Side-chain recognition between a minibinder and an archaeal DUF7508 protein

The target, a DUF7508 domain-containing protein from Candidatus Bathyarchaeota archaeon: MVLVIKTLKTYTKEIVGKETNNFGCYELLATTVNVHYIGEGKVRDQLLSHFNGGNAPCPGTKFYRVEYTGSKEKAVQKQNALLKAYEKKYGRLPKYNQKKHA

The starting 74-residue minibinder: MSEEELREIEQEMEELLTELADAAMQNGAHIEITLNEEERAVTITITRNNGTTTYRFRYTRRDLRRLRRLIRRL

Predicted starting complex, target first:
């Protein structure tokens, strides 16, 4: 579903720490329009992993958006839908969703 | 308002919202930004020191000036 209304939060450890650790889909953004990562999982754990010093850093993130889904299966479905919509609009995956090349 | 002018205002809004986030991070403020594409409006909720203030902006030059002043106050 394409969102007409988007609510973004400042990407800081303090604010991320207030999220619940339930299943959801999330976006990391460099600006209010530039989504550079789309992920899913237990939301607080996943968001924390993307700070510098985490397991999967995404440098340059300023905002994030979350949709809690109630199950991992729905989180994966939502992630796939968002990735497909992004690729249709921009012709590529978001910056940090791209696979490494040898 | 012309399409070109609206695009310029939209680009400046994006730049200012990013500046606001940077200022908020430096000052320990929490920001939620709600973008409403149908109404062409931005709602910004700023929380600090247990206080919450909500601001509404539309895509006009006047509201860009209002946002710029808000950034300076953080």
């Amino acid at each position: 579903m394409v969102l007409v209304i988007k609510t973004l939060k400042t990407y800081t450890k303090e604010i991320v720490g207030k999220e619940t650790n339930n299943f959801g889909c999330y976006e990391l953004l460099a600006t209010t329009v530039n989504v550079h990562y789309i992920g899913e999982g237990k939301v607080r754990d996943q968001l924390l992993s993307h700070f510098n010093g985490g397991n999967a850093p995404c440098p340059g993130t300023k905002f994030y958006r979350v949709e809690y889904t109630g199950s991992k299966e729905k989180a994966v479905q939502k992630q796939n839908a968002l990735l497909k919509a992004y690729e249709k609009k921009y012709g590529r995956l978001p910056k940090y969703n791209q696979k490494k090349h040898a | 308002m012309s399409e070109e002018e609206l695009r310029e205002i939209e680009q400046e809004m994006e730049e200012l919202l990013t500046e606001l986030a940077d200022a908020a991070m430096q000052n320990g403020a929490h920001i939620e930004i709600t973008l409403n594409e149908e109404e062409r409006a931005v709602t910004i909720t700023i929380t600090r020191n247990n206080g919450t203030t909500t601001y509404r902006f539309r895509y006009t030059r006047r509201d860009l000036r209002r946002l710029r002043r808000l950034i300076r106050r953080l």

The site centred on an exposed target strand, Ile5 to Thr10. The binder's first strand lay alongside it, with Ile31, Ile33, Leu35 and the following loop residue Glu37 hydrogen bonding through their backbones to target Thr10, Leu8, Lys6 and Val4, respectively. The binder's first helix covered the target's Thr31–Val33 segment and Phe63, and its Asp22 formed a salt bridge with target Lys62.

All structures and binding outcomes described here were computed, and none was measured. Each variant was built on the best design so far, called the reference, and compared with it.

1. Due to A21W, M25D and I33Q, the predicted interaction was severely undermined, and no reliable complex emerged. Binder Ala21 in the helix and Ile33 in the strand had both rested against target Phe63, while Met25 had touched target Thr12. A bulky indole and a polar amide probably suited this nonpolar junction poorly, although the three substitutions could not be separated.

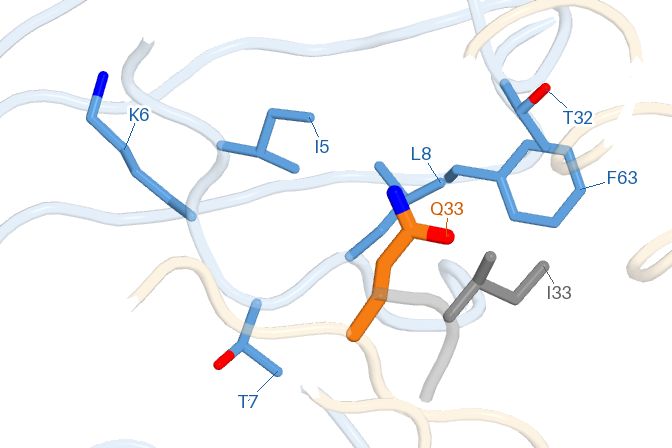
I33Q near target Leu8, Thr32 and Phe63, with the old side chain in gray, the new one in orange and target residues in blue. Only one of the repeated predictions is pictured each time, with dashes for its possible hydrogen bonds; the text goes by what most predictions agree on, which may be fewer bonds.

2. After M25Y and E37R, the predicted affinity was lower. Binder Tyr25 gave up methionine's contact with target Thr12 and only grazed target Tyr11, Thr61 and Lys62. Arg37 kept the backbone bond to target Val4, and binder Thr18 gained contact with target Thr31. The rigid ring may have fitted less readily than flexible methionine.

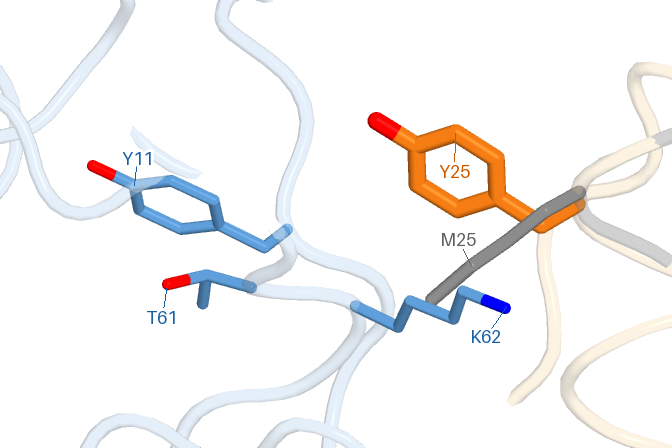
M25Y with target Tyr11, Thr61 and Lys62, the old binder superimposed on the new pose.

3. With E14H, E32M, N36I and E38L, the modelled interaction was disfavoured. On the binder helix, His14 hydrogen bonded to target Thr32, whereas glutamate had bonded to target Thr31. Met32 reached target Thr7 as well as Lys9, Ile36 stayed against target Ile5, and Leu38 met target Leu3. Binder Glu37 also gained a salt bridge to target Lys6. These added contacts did not explain the decline.

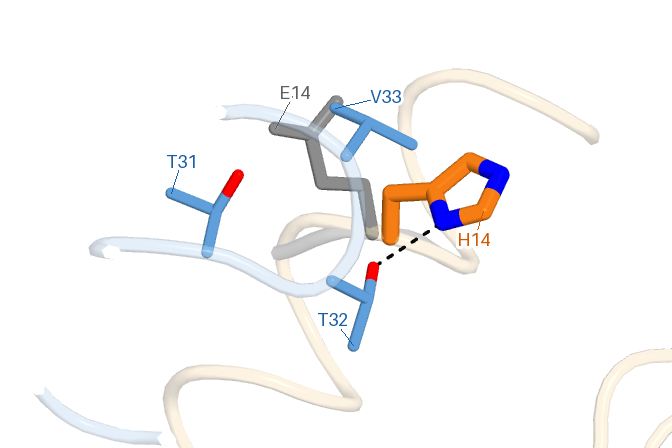
E14H beside target Thr31, Thr32 and Val33.

4. Owing to I31T, I33W, T34I and L35Q, the computed interaction was greatly weakened, leaving no dependable pose. All four lay in the binder's pairing strand. Isoleucine at 34 could not reproduce threonine's side-chain hydrogen bond to target Thr7, tryptophan may have crowded target Phe63, and positions 31 and 35 became polar.

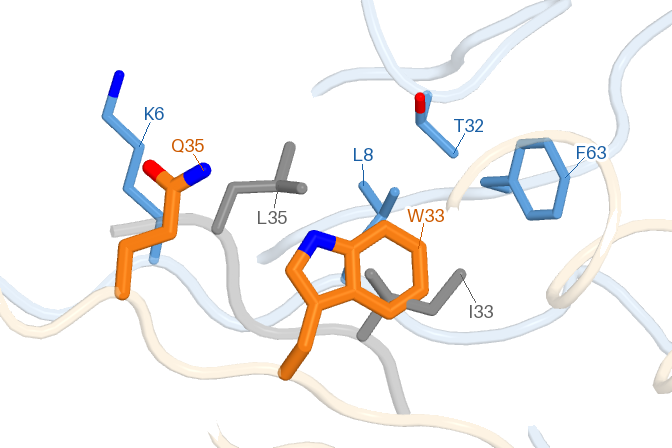
I33W and L35Q with target Lys6, Leu8, Thr32 and Phe63.

5. After T18Q and H30L, the expected affinity fell. Binder Gln18 lay against target Thr31, which threonine had only brushed. At the start of the binder strand, Leu30 kept histidine's contact with target Ile15 but not with Lys9. Binder Glu14 gained a hydrogen bond to target Thr32 and left Val33. The lost contacts may have outweighed the new ones.

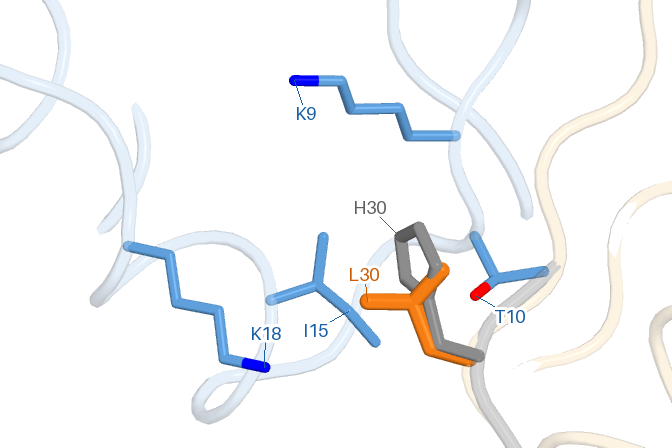
H30L among target Lys9, Thr10, Ile15 and Lys18.

6. Under L17I, T34N and L35A, the predicted interaction was strongly disfavoured, and the binder could not be placed with confidence. Its Leu17 had touched target Thr32, Thr34 had bonded to target Thr7, and Leu35 had paired with target Lys6. Alanine and asparagine favour strands less than the residues they replaced, so the paired edge may have been destabilised.

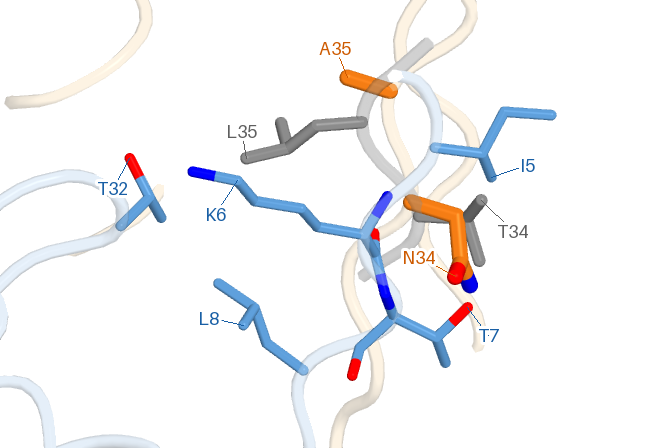
L35A and T34N near target Ile5 to Leu8, the variant superimposed on the earlier pose.

7. Following H30S and I33L, the modelled interaction was essentially undisturbed, and the reference was retained. Binder Ser30 still touched target Ile15, though no longer Lys9. Leu33 preserved both the backbone bond to target Leu8 and the contact with Phe63, suggesting that an aliphatic side chain of the same size could serve despite different branching.

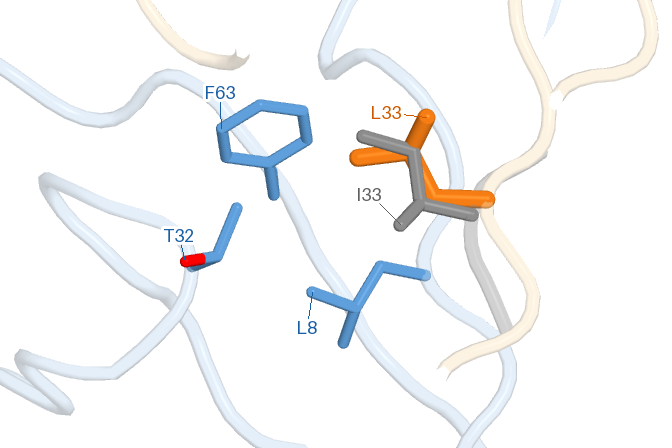
I33L with target Leu8, Thr32 and Phe63.

8. After E14H, A23V and I31V, the predicted affinity was higher, and this variant became the reference. Binder His14 again bonded to target Thr32 in place of Thr31 and stayed against Val33. Val31 retained the backbone bonds to target Thr10, while Val23 made no lasting target contact. The helix appeared to settle closer, with Thr18 meeting target Phe63 and Asp22 pressing against target Lys62. Since E14H had also appeared in variant 3, histidine alone did not guarantee a gain.

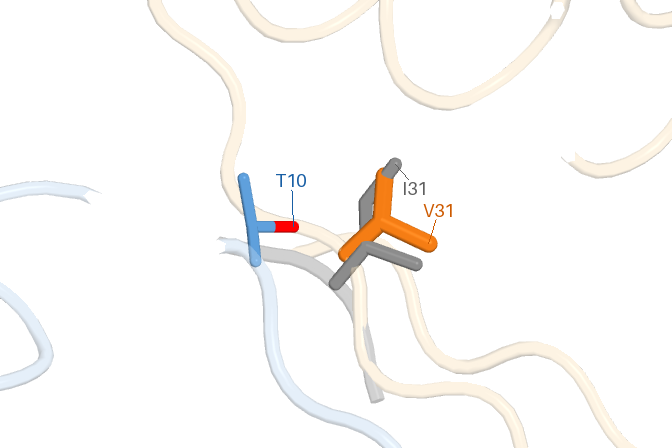
I31V beside target Thr10.

9. With H14T and I33R, the computed interaction was heavily disfavoured, and no credible pose remained. Threonine was possibly too short to repeat the bond from binder His14 to target Thr32. Arginine brought a charge where binder Ile33 had met target Phe63, a likely penalty in a nonpolar setting.

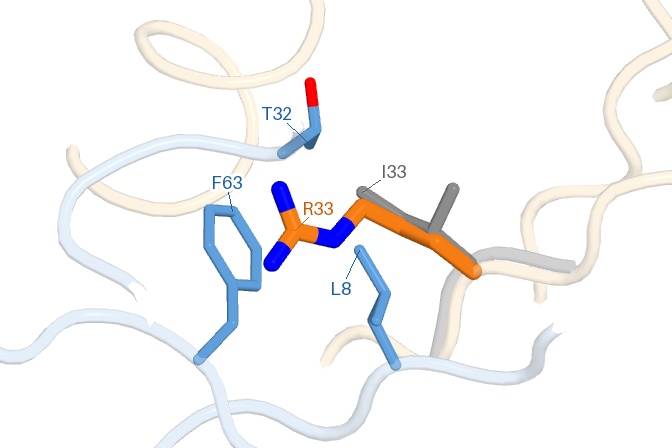
I33R near target Leu8, Thr32 and Phe63, the variant superimposed on the earlier pose.

10. Due to T18D and L35F, the predicted interaction was greatly reinforced, giving a new reference. Binder Asp18 left target Phe63 for Thr31 and Thr32, hydrogen bonding to both the backbone and side chain of Thr32, as suits a short carboxylate facing a loop. Phe35 kept the backbone bond to target Lys6 and added side-chain contact with Lys6 and Leu8. Either gain, or both, could have outweighed the loss of close packing by binder Leu17, Asp22 and Met25.

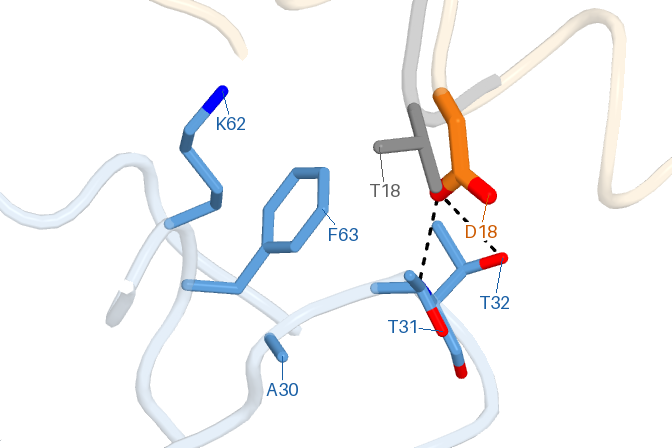
T18D with target Ala30, Thr31, Thr32, Lys62 and Phe63.

11. After V31A, E32F and E38P, the expected affinity was lower. Binder Ala31 still bonded to target Thr10, Phe32 touched target Ile15 in addition to Lys9, and Pro38 leaned on target Val4. Binder Met25 also regained target Thr12. The contacts offered no clear explanation, though losing a strand-favouring valine or a negative charge near target Lys9 may have mattered.

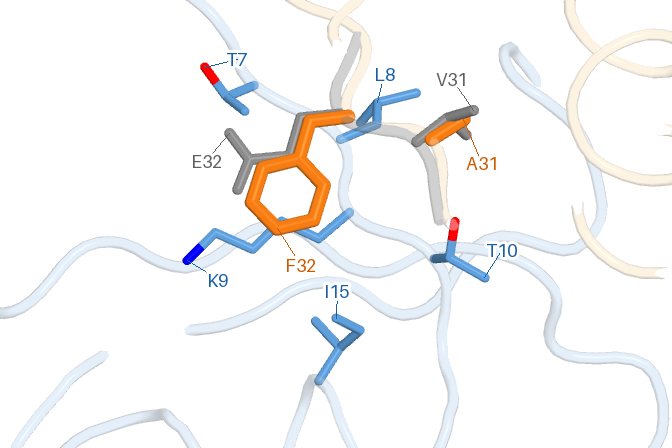
V31A and E32F with target Thr7 to Thr10 and Ile15.

12. Under A21K, E32L, N36Q and E38D, the modelled interaction was sharply disfavoured, with no trustworthy complex. Binder Asn36 and Glu38 had been marginal to the interface, while Glu32 had lain against target Lys9. Lysine at 21 was a plausible cause, because it put a long, charged chain where alanine had fitted against target Phe63.

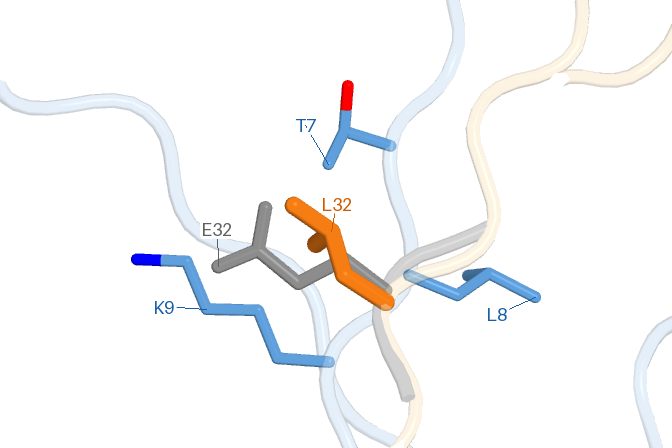
E32L beside target Thr7, Leu8 and Lys9.

13. Through M13L, H30S, T45I and N49G, the predicted interaction was strengthened, and all four were carried forward. Binder Ser30 kept contact with target Ile15 but lost a hydrogen bond that His30 had by then formed with target Glu14. Binder Glu32 gained contact with target Thr7, and Glu37 drew back from packing against target Val4. The other substitutions lay off the interface, in the helix, second strand and a loop. They may have steadied the binder's fold, since the contacts did not account for the gain.

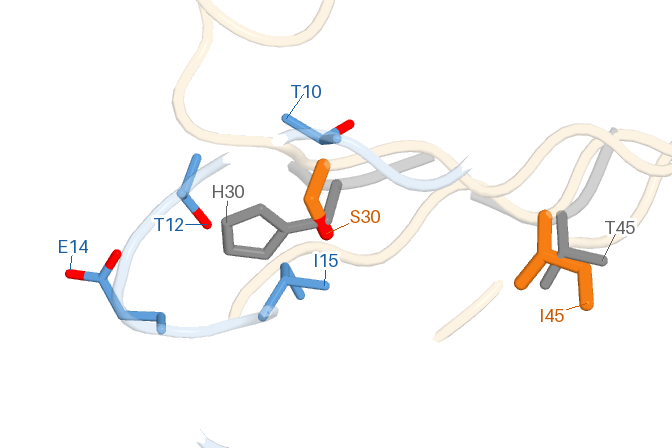
H30S and T45I, shown with target Thr10, Thr12, Glu14 and Ile15.

14. After D18H and E37F, the computed affinity dropped. Binder His18 touched target Thr31 but lost aspartate's hydrogen bonds to Thr32. Phe37 added contact with target Val4 and Lys6, and binder Val31 with target Thr10. This extra packing apparently did not replace the polar anchor.

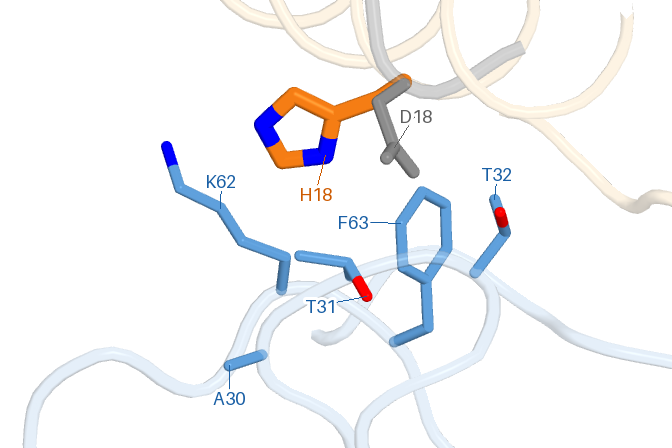
D18H with target Ala30, Thr31, Thr32, Lys62 and Phe63.

15. With S30N, V31A, T34D and F35A, the predicted interaction was strongly disfavoured, and the binder shifted. Its Asn30 bonded to target Glu14, but Asp34 lost the hydrogen bond to target Thr7, and Ala35 barely reached the target strand. The backbone-to-backbone bonds from binder positions 31, 33 and 35 disappeared, suggesting that strand pairing depended on supporting side chains.

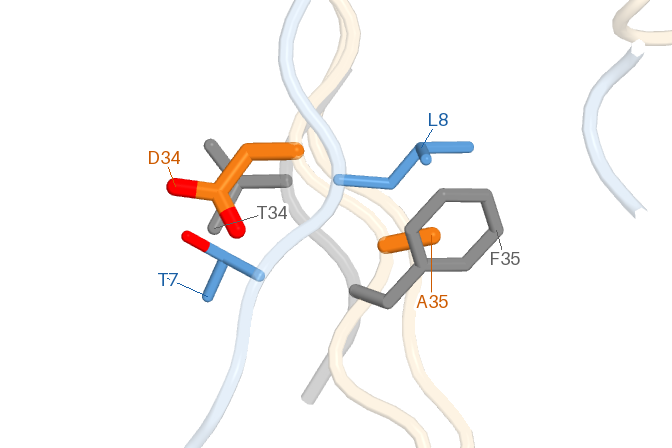
F35A and T34D with target Thr7 and Leu8, the old binder superimposed on the new pose.

16. Due to V31I, F35E and E38G, the modelled interaction was badly undermined. Binder Ile31 kept its bonds to target Thr10 and reached Phe63, while Gly38 remained peripheral. Glu35 held the backbone bond to target Lys6 but lost the contact with Leu8, and binder His14 lost a backbone hydrogen bond with target Thr32. Exchanging an aromatic ring for a charge beside leucine was the likeliest cost.

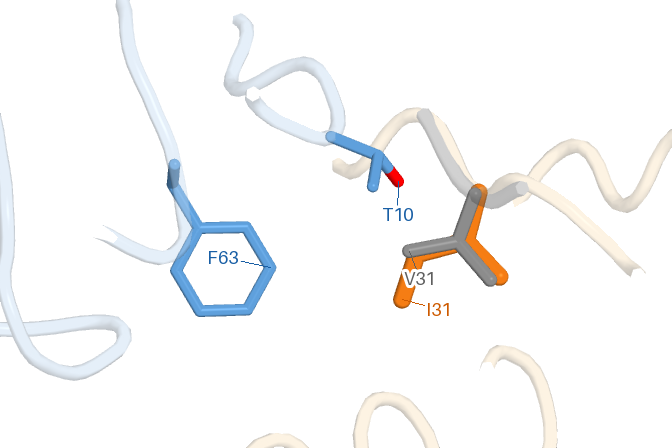
V31I with target Thr10 and Phe63.

17. After H14F, E32Q, I33P and E37A, the predicted affinity was far lower, and no convincing pose was found. Phenylalanine lacked the ring nitrogens with which binder His14 could bond to target Thr32, and two acidic groups were removed. Proline, having no backbone NH, probably interrupted the pairing of binder position 33 with target Leu8.

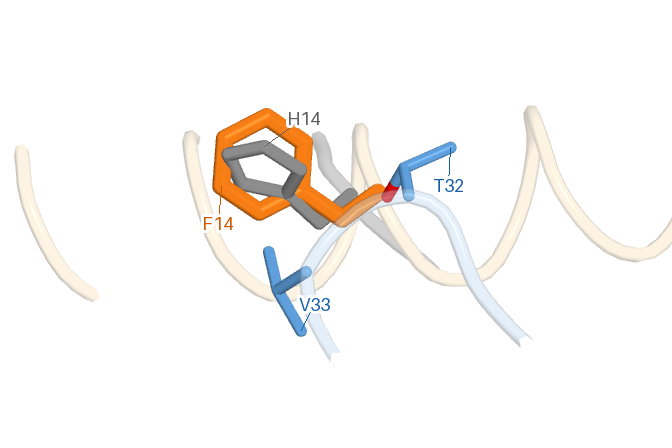
H14F beside target Thr32 and Val33.

18. Under T34H and F35D, the computed interaction was greatly disfavoured. Binder His34 maintained a hydrogen bond to target Thr7 and lay against it. Asp35 kept its backbone bond to target Lys6 but lost Leu8, and binder Asp18 no longer nestled against target Thr32. The parallel with variant 16 pointed to a need for nonpolar bulk at position 35.

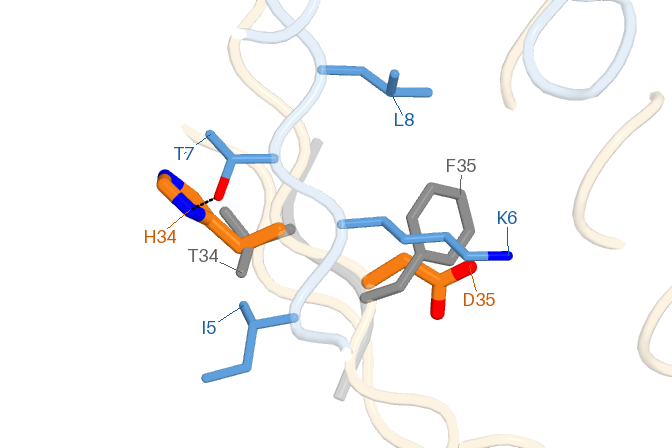
F35D and T34H along target Ile5, Lys6, Thr7 and Leu8.

The best design overall was variant 13, which combined M13L, E14H, T18D, A23V, H30S, I31V, L35F, T45I and N49G. Its interface was modelled with confidence, and it was predicted to bind far better than the starting design.

Its sequence: MSEEELREIEQELHELLDELADVAMQNGASVEITFNEEERAVTIIITRGNGTTTYRFRYTRRDLRRLRRLIRRL

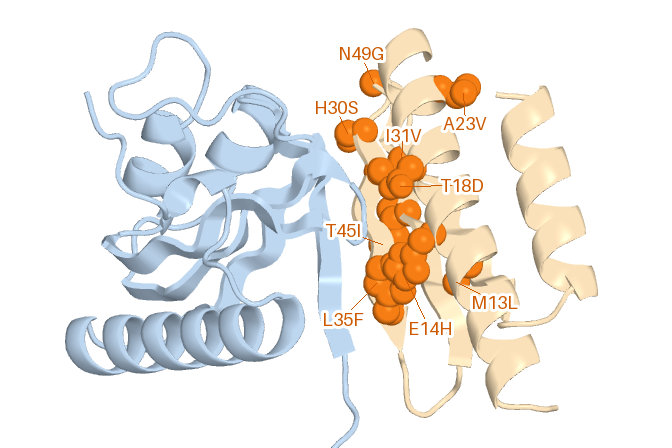
The final complex, with the target in pale blue, the binder in pale orange and side chains that differ from the start as orange spheres.

The predictions favoured a binder whose residues 31, 33, 35 and 37 paired through their backbones with target Thr10, Leu8, Lys6 and Val4. Along this edge they favoured valine or isoleucine at 31, isoleucine or leucine at 33 against target Phe63, and phenylalanine at 35 against target Leu8. Threonine at 34 supplied a hydrogen bond to target Thr7, glutamate at 32 lay near target Lys9, and serine sufficed at 30.

On the binder helix, they favoured His14 and Asp18 hydrogen bonding to target Thr32, a small Ala21 against target Phe63, and Asp22 opposite target Lys62. Because substitutions always came in groups, these preferences remained inferences. The changes to avoid were those found in the largest predicted losses: bulk or charge at 21, a polar, charged or oversized residue or proline at 33, and a small, polar or acidic residue at 35. Extra nonpolar contact at positions 32 and 36 to 38 brought no evident benefit.